The target is a Myb/SANT-like domain-containing protein from Lamiales.

Target sequence: MMDDIPEEYRVNGEFHFLKMMAQEIEKAEYPPGSTFRRESMMNVFRKFRILFGPIYSDRYLKMKIKSLKKKYQEFSELLNQENIFWNKQNNIVYGNDQLLNERYMARYRNGVFIGERNYDLMRDVYDRGINFE

Starting antibody Fv, with each chain numbered sequentially: VH: QVQLVQSGAEVKKPGASVKVSCKASGYTFTDYYMNWVRQAPGQGLEWMGDIDPDDGDTQYDKKFQGRVTMTRDTSISTAYMELSRLRSDDTAVYYCARLKVGDDLRNYIDVWGQGTTVTVSS VL: DIQMTQSPSFLSASVGDRVTITCRASQGIYNLLAWYQQKPEKAPKRLIYAASNLDSGVPSRFSGSGSGTEFTLTISSLQPEDFATYYCQQLFGNTSTFGQGTKLEIK

Computed backbone of the complex, before any changes:
């Protein structure tokens, strides 16, 4: 099943997951400081599995929530560094080459440092004061 | 270096309880599920359950439901498995094991503790 | 629960032999199956994830195949260090289960 999933679905999975999370947060009208409810989480997981298949377990998708939060926090910290610039159109990070080479080599792809293409969606999910514990 | 270091061997009488600890190091403890797996002498591996150390959520095999409790203390990166009302057939080596869940469904146990021998005898 | 049945339970073979170990799931698990190697008095060691993908550092003589309910682990030319017990594990369900193991011994 997973080996038969088209490549465009694999590339688009993060985008759709974040969008479903953001939509669920909006529809459920979460106030700042509240905890993301299990019911909302299950709604997102159900919708995601409809689009991408049943291979994506609750365990996997719970870990995805955590990893995306970590990606958001780490990229936010990078963008707060002095002389770091992000070109959103081509998703390239540049500027402080010493810092990038010393601490951010995990972002080095095909001769450039890459950012988080879905950063704005990540902010819509993770920067609303909602606890995802 | 990623390591899981377990507490030492235990000898218990039937009816007692045992609590095995598993201290994690070399990685962010709350980023990975912790599994507990046991192996009776001469027998195969038996999955007991897991815990998400971030929120404490657990899942137990039905065989152990009601007798097993899995907990963690995130301040010391340590997971615990307690098995109560011990029987002689609970004699086994008990392992903690970190589950890797990757973006490409790279799912498997990638790091095992050294094992803790629990002997239950009258 | 999803039951995993390995066969054979015991296998005797010589260095250089090709060996195949089979694992069957009681229901479809897609390719969410891992293979482990365990030597006496040691913790298991990861070999294969998602039915067919070798872990880093695993020799290329190991291969895995299958999906759904039927899975195989193949060692194309046995080496002395390959004599061990092998386990499959399903990683699809809410709970996880191991096969009962296949002990591979020198003939």
């Amino acid at each position: 099943m997973m080996d038969d999933i088209p490549e465009e679905y694999r590339v688009n999975g993060e985008f759709h997951f974040l969008k479903m999370m953001a939509q669920e947060i909006e529809k459920a009208e979460y106030p700042p400081g509240s905890t993301f409810r299990r019911e909302s989480m299950m709604n997102v997981f159900r919708k995601f599995r409809i689009l991408f298949g049943p291979i994506y377990s609750d365990r996997y998708l719970k870990m995805k929530i955590k990893s995306l939060k970590k990606k958001y926090q780490e990229f936010s910290e990078l963008l707060n560094q002095e002389n770091i610039f992000w070109n959103k159109q081509n998703n390239i990070v540049y500027g402080n080459d010493q810092l990038l080479n010393e601490r951010y080599m995990a972002r080095y792809r095909n001769g450039v440092f890459i950012g988080e293409r879905n950063y704005d969606l990540m902010r819509d999910v993770y920067d609303r004061g909602i606890n995802f514990e | 270096q990623v390591q899981l270091v377990q507490s030492g061997a235990e000898v218990k009488k039937p009816g007692a309880s045992v609590k095995v600890s598993c201290k994690a190091s070399g990685y962010t403890f709350t980023d990975y599920y912790m599994n507990w797996v046991r192996q009776a002498p001469g027998q195969g591996l038996e999955w007991m359950g897991d815990i998400d150390p971030d929120d404490g959520d657990t899942q137990y095999d039905k065989k152990f439901q009601g007798r097993v409790t899995m907990t963690r203390d995130t301040s010391i990166s340590t997971a615990y498995m307690e098995l109560s009302r011990l029987r002689s057939d609970d004699t086994a080596v008990y392992y903690c094991a970190r589950l890797k869940v990757g973006d490409d469904l790279r799912n498997y146990i990638d790091v095992w503790g050294q094992g803790t021998t629990v002997t239950v005898s009258s | 629960d999803i039951q995993m049945t390995q066969s054979p339970s015991f296998l005797s073979a010589s260095v250089g032999d090709r060996v195949t170990i089979t694992c069957r799931a009681s229901q479809g698990i897609y390719n969410l199956l891992a293979w482990y190697q365990q030597k006496p008095e040691k913790a298991p060691k990861r070999l294969i994830y998602a039915a067919s993908n070798l872990d880093s550092g695993v020799p290329s003589r190991f291969s895995g195949s299958g999906s759904g309910t039927e899975f195989t682990l193949t060692i194309s030319s046995l080496q002395p260090e390959d004599f061990a017990t092998y386990y499959c594990q399903q990683l699809f369900g809410n709970t996880s289960t191991f096969g009962q193991g296949t002990k591979l011994e020198i003939k």

All structures and binding effects described here are computed rather than measured.

The first candidate carries heavy R106T, in CDR-H3, and its predicted affinity stands far above that of the starting design. Neither arginine nor threonine holds a steady contact with the target, so the differences lie elsewhere. Heavy V101 now rests against target R59, light F92 meets target P54, and light G93 forms a backbone hydrogen bond with target R59. Salt bridges disappear between heavy D31 and target K70, and between heavy D103 and target K64 and K71. Removing a positive charge may help the loop settle against a surface rich in lysine and arginine. This candidate becomes the reference, the design on which further substitutions are made and judged.

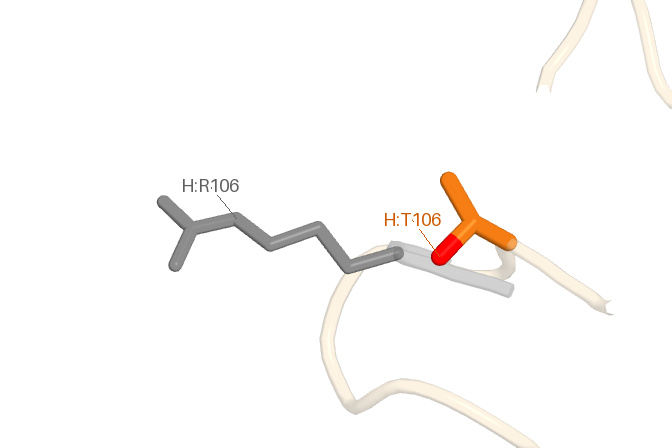
Heavy R106T, with no target residue near enough to draw; close-ups show the old side chain in gray, the new one in orange and any target residues in blue. Here and below, any dashes link polar atoms that lie close in one sampled model; the text goes by what most predictions agree on, which may be fewer bonds.

For the light F92R variant, in CDR-L3, the interface is predicted to bind far worse. Phenylalanine lies against target P54, whereas arginine only grazes it. An aromatic ring offers proline a flat, nonpolar face, which a flexible, charged side chain probably cannot replace. New contacts from heavy D54 to target E133 and from light N94 to the backbone of target D58 do not compensate, and the reference keeps F92.

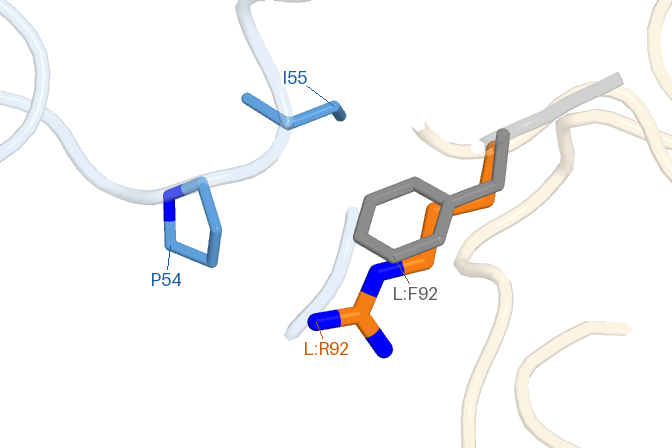
Light F92R beside target P54 and I55.

At the next position in that loop, light G93R receives an unfavorable binding prediction. The backbone hydrogen bond with target R59 survives, heavy D103 regains its salt bridge with target K64, and light N94 bonds to the backbone of target D58. These contacts do not explain the decline. Glycine may allow a backbone shape or a close approach that a side chain hinders. The substitution is dropped.

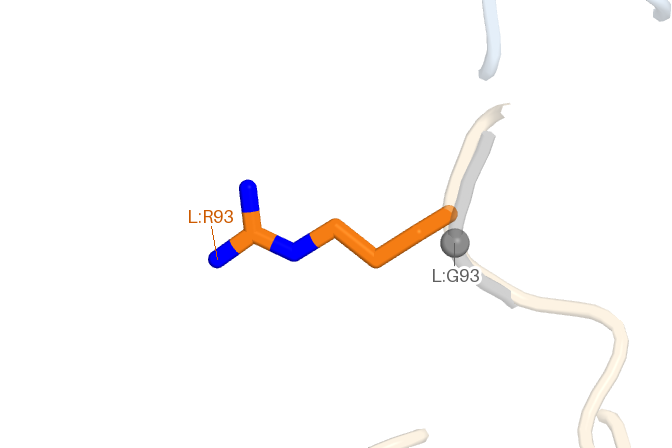
Light G93R, with no target residue close enough to be drawn.

With heavy Y33I, in CDR-H1, computed affinity falls far below that of the reference. The tyrosine lies against target R59, but the isoleucine variant cannot be placed on the target with confidence, so its contacts are unknown. A short, branched side chain presumably cannot reproduce the reach of tyrosine's flat ring and polar tip. Y33 stays.

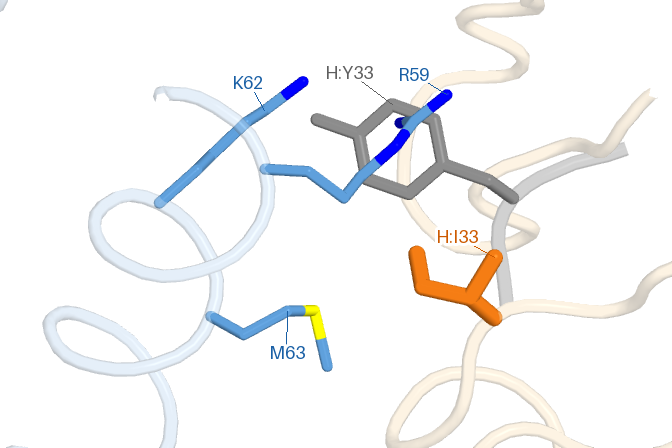
Heavy Y33I with target R59, K62 and M63.

The heavy L105G variant, in CDR-H3, is expected to bind far worse than the reference. Leucine nestles among target I55, Y56 and Y60, while glycine keeps only a faint contact with Y60. Light L32 picks up target I55, but heavy V101 loses its packing against target R59. The likely cost is an unfilled hydrophobic patch that leucine fits well, and the substitution is not kept.

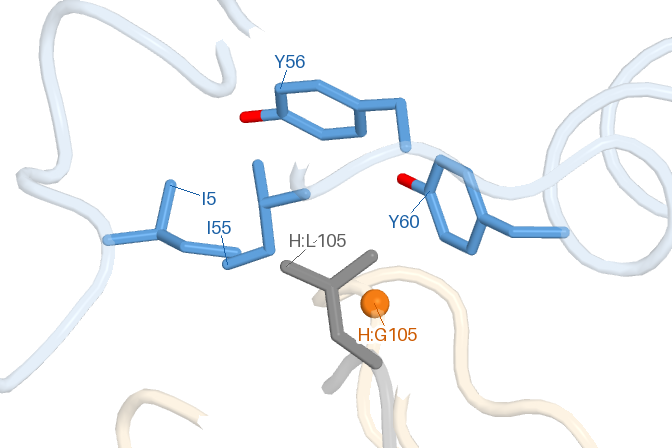
Heavy L105G among target I5, I55, Y56 and Y60.

Heavy L99I, near the start of CDR-H3, is evaluated next, and the computed verdict on binding is strongly unfavorable. Leucine only brushes target R59 in the reference, and the variant yields no reliable bound arrangement. So slight a contact does not account for so large a loss. Isoleucine branches closer to the backbone than leucine does, which could disturb the base of the loop. The reference is unchanged.

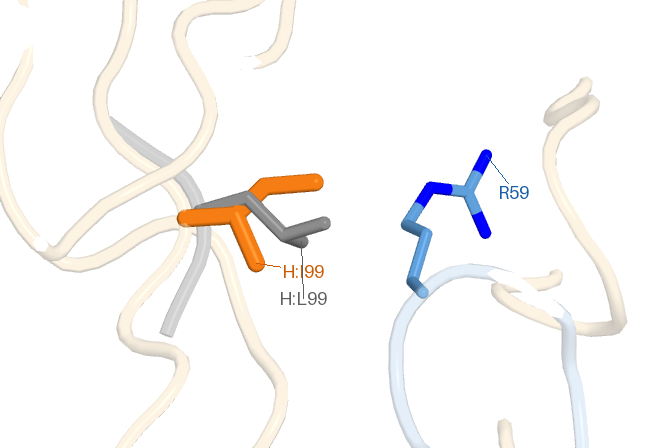
Heavy L99I near target R59, with the variant laid onto the reference's pose.

Predicted affinity after heavy L105Y stands far below that of the reference. In place of leucine's contacts with target I55, Y56 and Y60, there is no dependable model of the complex. Since glycine also fares badly here, the patch seems to select for size and shape: glycine supplies too little, and tyrosine may be too bulky or too polar at its tip. Leucine is retained.

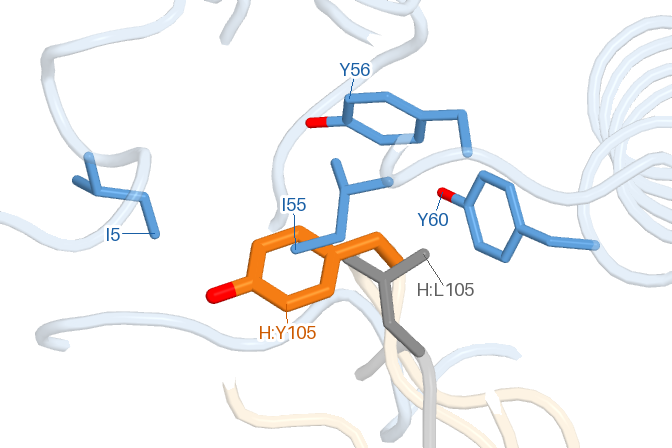
Heavy L105Y among target I5, I55, Y56 and Y60.

For heavy D104L, also in CDR-H3, the modelled interface binds far worse. The aspartate has no persistent target partner in the reference, and the variant's position on the target is uncertain, so contacts offer no explanation. Aspartate might support the loop's shape or contribute a useful negative charge near a basic surface. It remains in the reference.

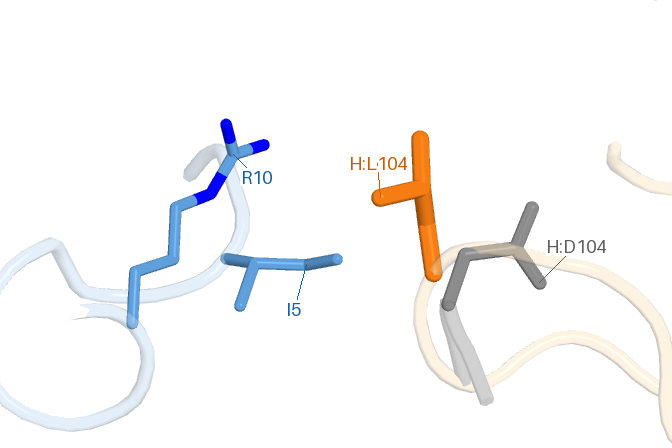
Heavy D104L laid onto the reference's pose, with target I5 and R10.

Heavy G102Q adds a side chain in the middle of CDR-H3, and its predicted effect on binding is favorable. Glycine skims target Y60, and glutamine skims both Y60 and M63, but the antibody also shifts on the target. Heavy D103 gains a salt bridge with target K64, and light L32 settles against target I55. In exchange, heavy D50 loses its salt bridge with target R59, heavy D52 loses its bridge with target K66, and heavy D54 stops packing against that lysine. Heavy D57 also comes near the like charge of target D58. The benefit plausibly comes from this overall repositioning more than from glutamine's own light contacts. The candidate, carrying heavy R106T and G102Q, becomes the reference.

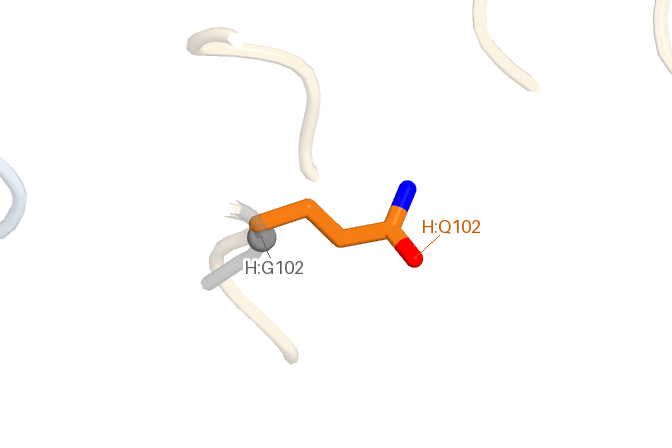
Heavy G102Q, with no target residue within drawing distance.

After light Y30R, in CDR-L1, computed affinity rises above that of the new reference. Both side chains lie against target I55, a reminder that arginine has a nonpolar stem as well as a charged end. That unchanged contact does not explain the gain. One possibility is attraction to the nearby acidic target residues D3 and D4, although no salt bridge with them is modelled. Light Y30R joins the two heavy substitutions in the reference.

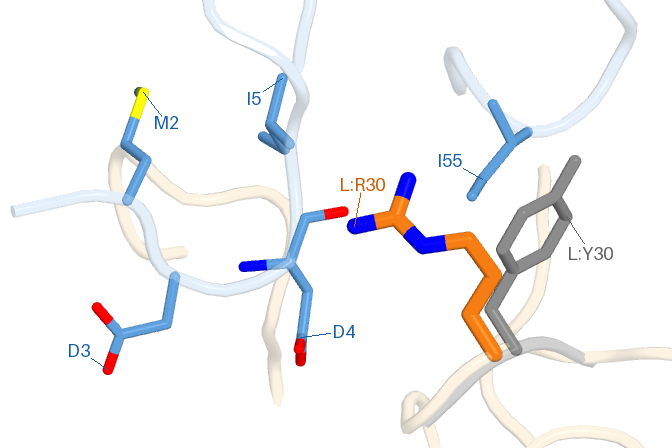
Light Y30R with target M2, D3, D4, I5 and I55.

The light G93T variant is predicted to bind far worse. Glycine makes its backbone hydrogen bond with target R59, whereas the threonine candidate has no trustworthy placement to inspect. Arginine and threonine differ greatly, yet both lose to glycine, which suggests that this part of CDR-L3 needs glycine's flexibility or small size. G93 is kept.

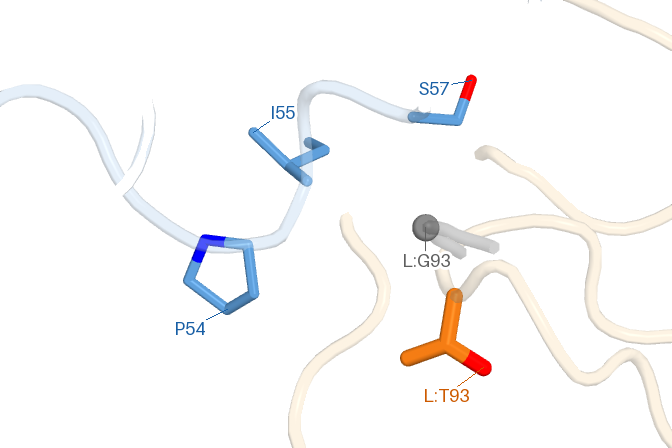
Light G93T laid onto the reference's pose, with target P54, I55 and S57.

Light F92I exchanges an aromatic side chain for an aliphatic one, and the binding prediction is strongly unfavorable. In the current reference, phenylalanine covers target P54 and I55, while isoleucine reaches only I55. Heavy N107 also loses its hydrogen bond with target R59, although heavy D50 regains a salt bridge there and light N94 gains a hydrogen bond with target D58. Both replacements at light 92 weaken the contact with proline, supporting the inference that the ring matters and hydrophobicity alone is insufficient. Phenylalanine stays.

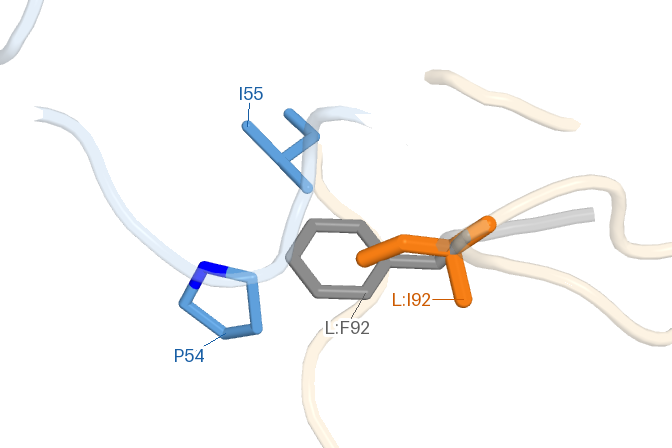
Light F92I beside target P54 and I55.

With light L32Y, in CDR-L1, expected affinity lies far below that of the reference. Either residue contacts target I55, but with tyrosine, target R59 again trades its hydrogen bond with heavy N107 for a salt bridge with heavy D50. The larger ring may nudge the neighboring loops out of their preferred fit. As with light F92I, an added salt bridge does not guarantee a better prediction, and the substitution is set aside.

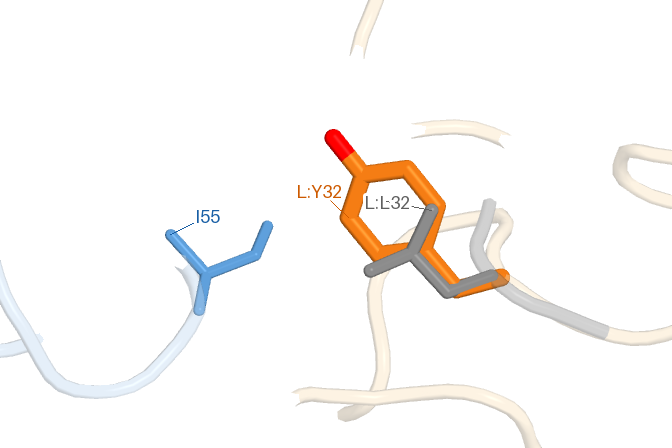
Light L32Y beside target I55.

For heavy Y33F, which removes only the tyrosine hydroxyl, the interface is computed to bind far worse. In this reference, Y33 both rests against target R59 and hydrogen-bonds to target K62. The phenylalanine variant gives no convincing bound structure, but its side chain could not make that hydrogen bond. Taken with heavy Y33I, this suggests that the position needs the whole tyrosine, with the ring holding the hydroxyl in place. The reference stands.

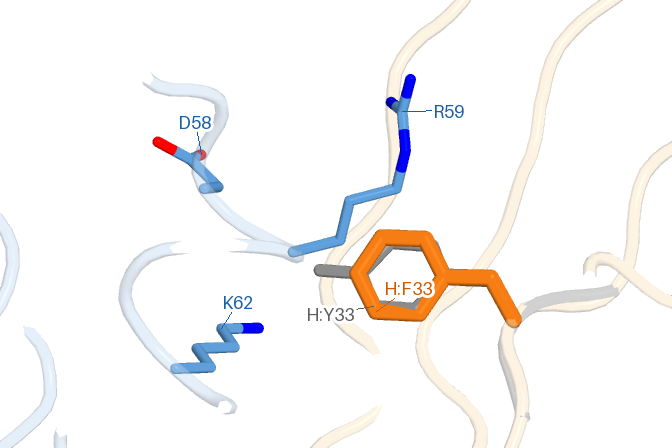
Heavy Y33F laid onto the reference's pose, with target D58, R59 and K62.

The best design overall combines heavy R106T, heavy G102Q and light Y30R. It is predicted to bind far better than the starting design, and its interface is modelled with confidence.

Final sequence: VH: QVQLVQSGAEVKKPGASVKVSCKASGYTFTDYYMNWVRQAPGQGLEWMGDIDPDDGDTQYDKKFQGRVTMTRDTSISTAYMELSRLRSDDTAVYYCARLKVQDDLTNYIDVWGQGTTVTVSS VL: DIQMTQSPSFLSASVGDRVTITCRASQGIRNLLAWYQQKPEKAPKRLIYAASNLDSGVPSRFSGSGSGTEFTLTISSLQPEDFATYYCQQLFGNTSTFGQGTKLEIK

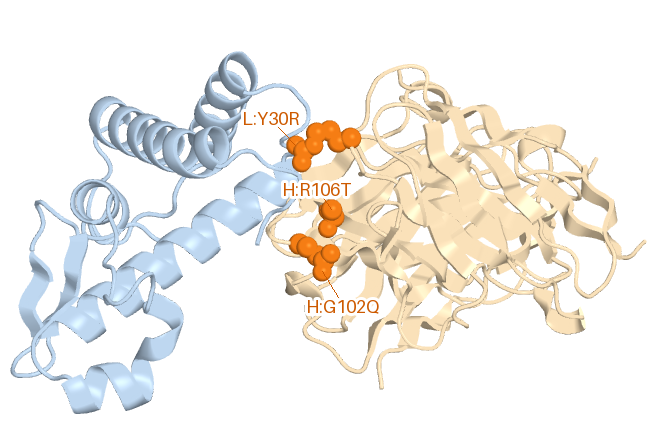
The whole final complex, with the target in pale blue, the binder in pale orange and the side chains that differ from the start as orange spheres.

The predictions favor a binder that meets the target's nonpolar patch with closely fitted side chains. That means leucine at heavy 105 against target I55, Y56 and Y60, phenylalanine at light 92 across target P54 and I55, and leucine at light 32 beside target I55. They also favor surrounding target R59, with packing from heavy Y33, L99 and V101 and hydrogen bonds from heavy N107 and the backbone of light G93. Tyrosine at heavy 33 additionally reaches target K62.

Around this core, acidic side chains answer the target's basic helices. Heavy D52, D55 and D57 pair with target K62, heavy D57 also with target R38, heavy D54 with target K66, and heavy D103 with target K64, although no candidate tests these aspartates directly. Charge preference appears to be local, since threonine is favored over arginine at heavy 106 while arginine is favored over tyrosine at light 30. Glutamine is preferred to glycine at heavy 102.

The predictions argue against resizing the leucines on the nonpolar patch, removing the ring at light 92 or the hydroxyl at heavy 33, and adding a side chain at light 93. They also favor keeping heavy L99 and D104, which seem to matter more than their modest contacts suggest.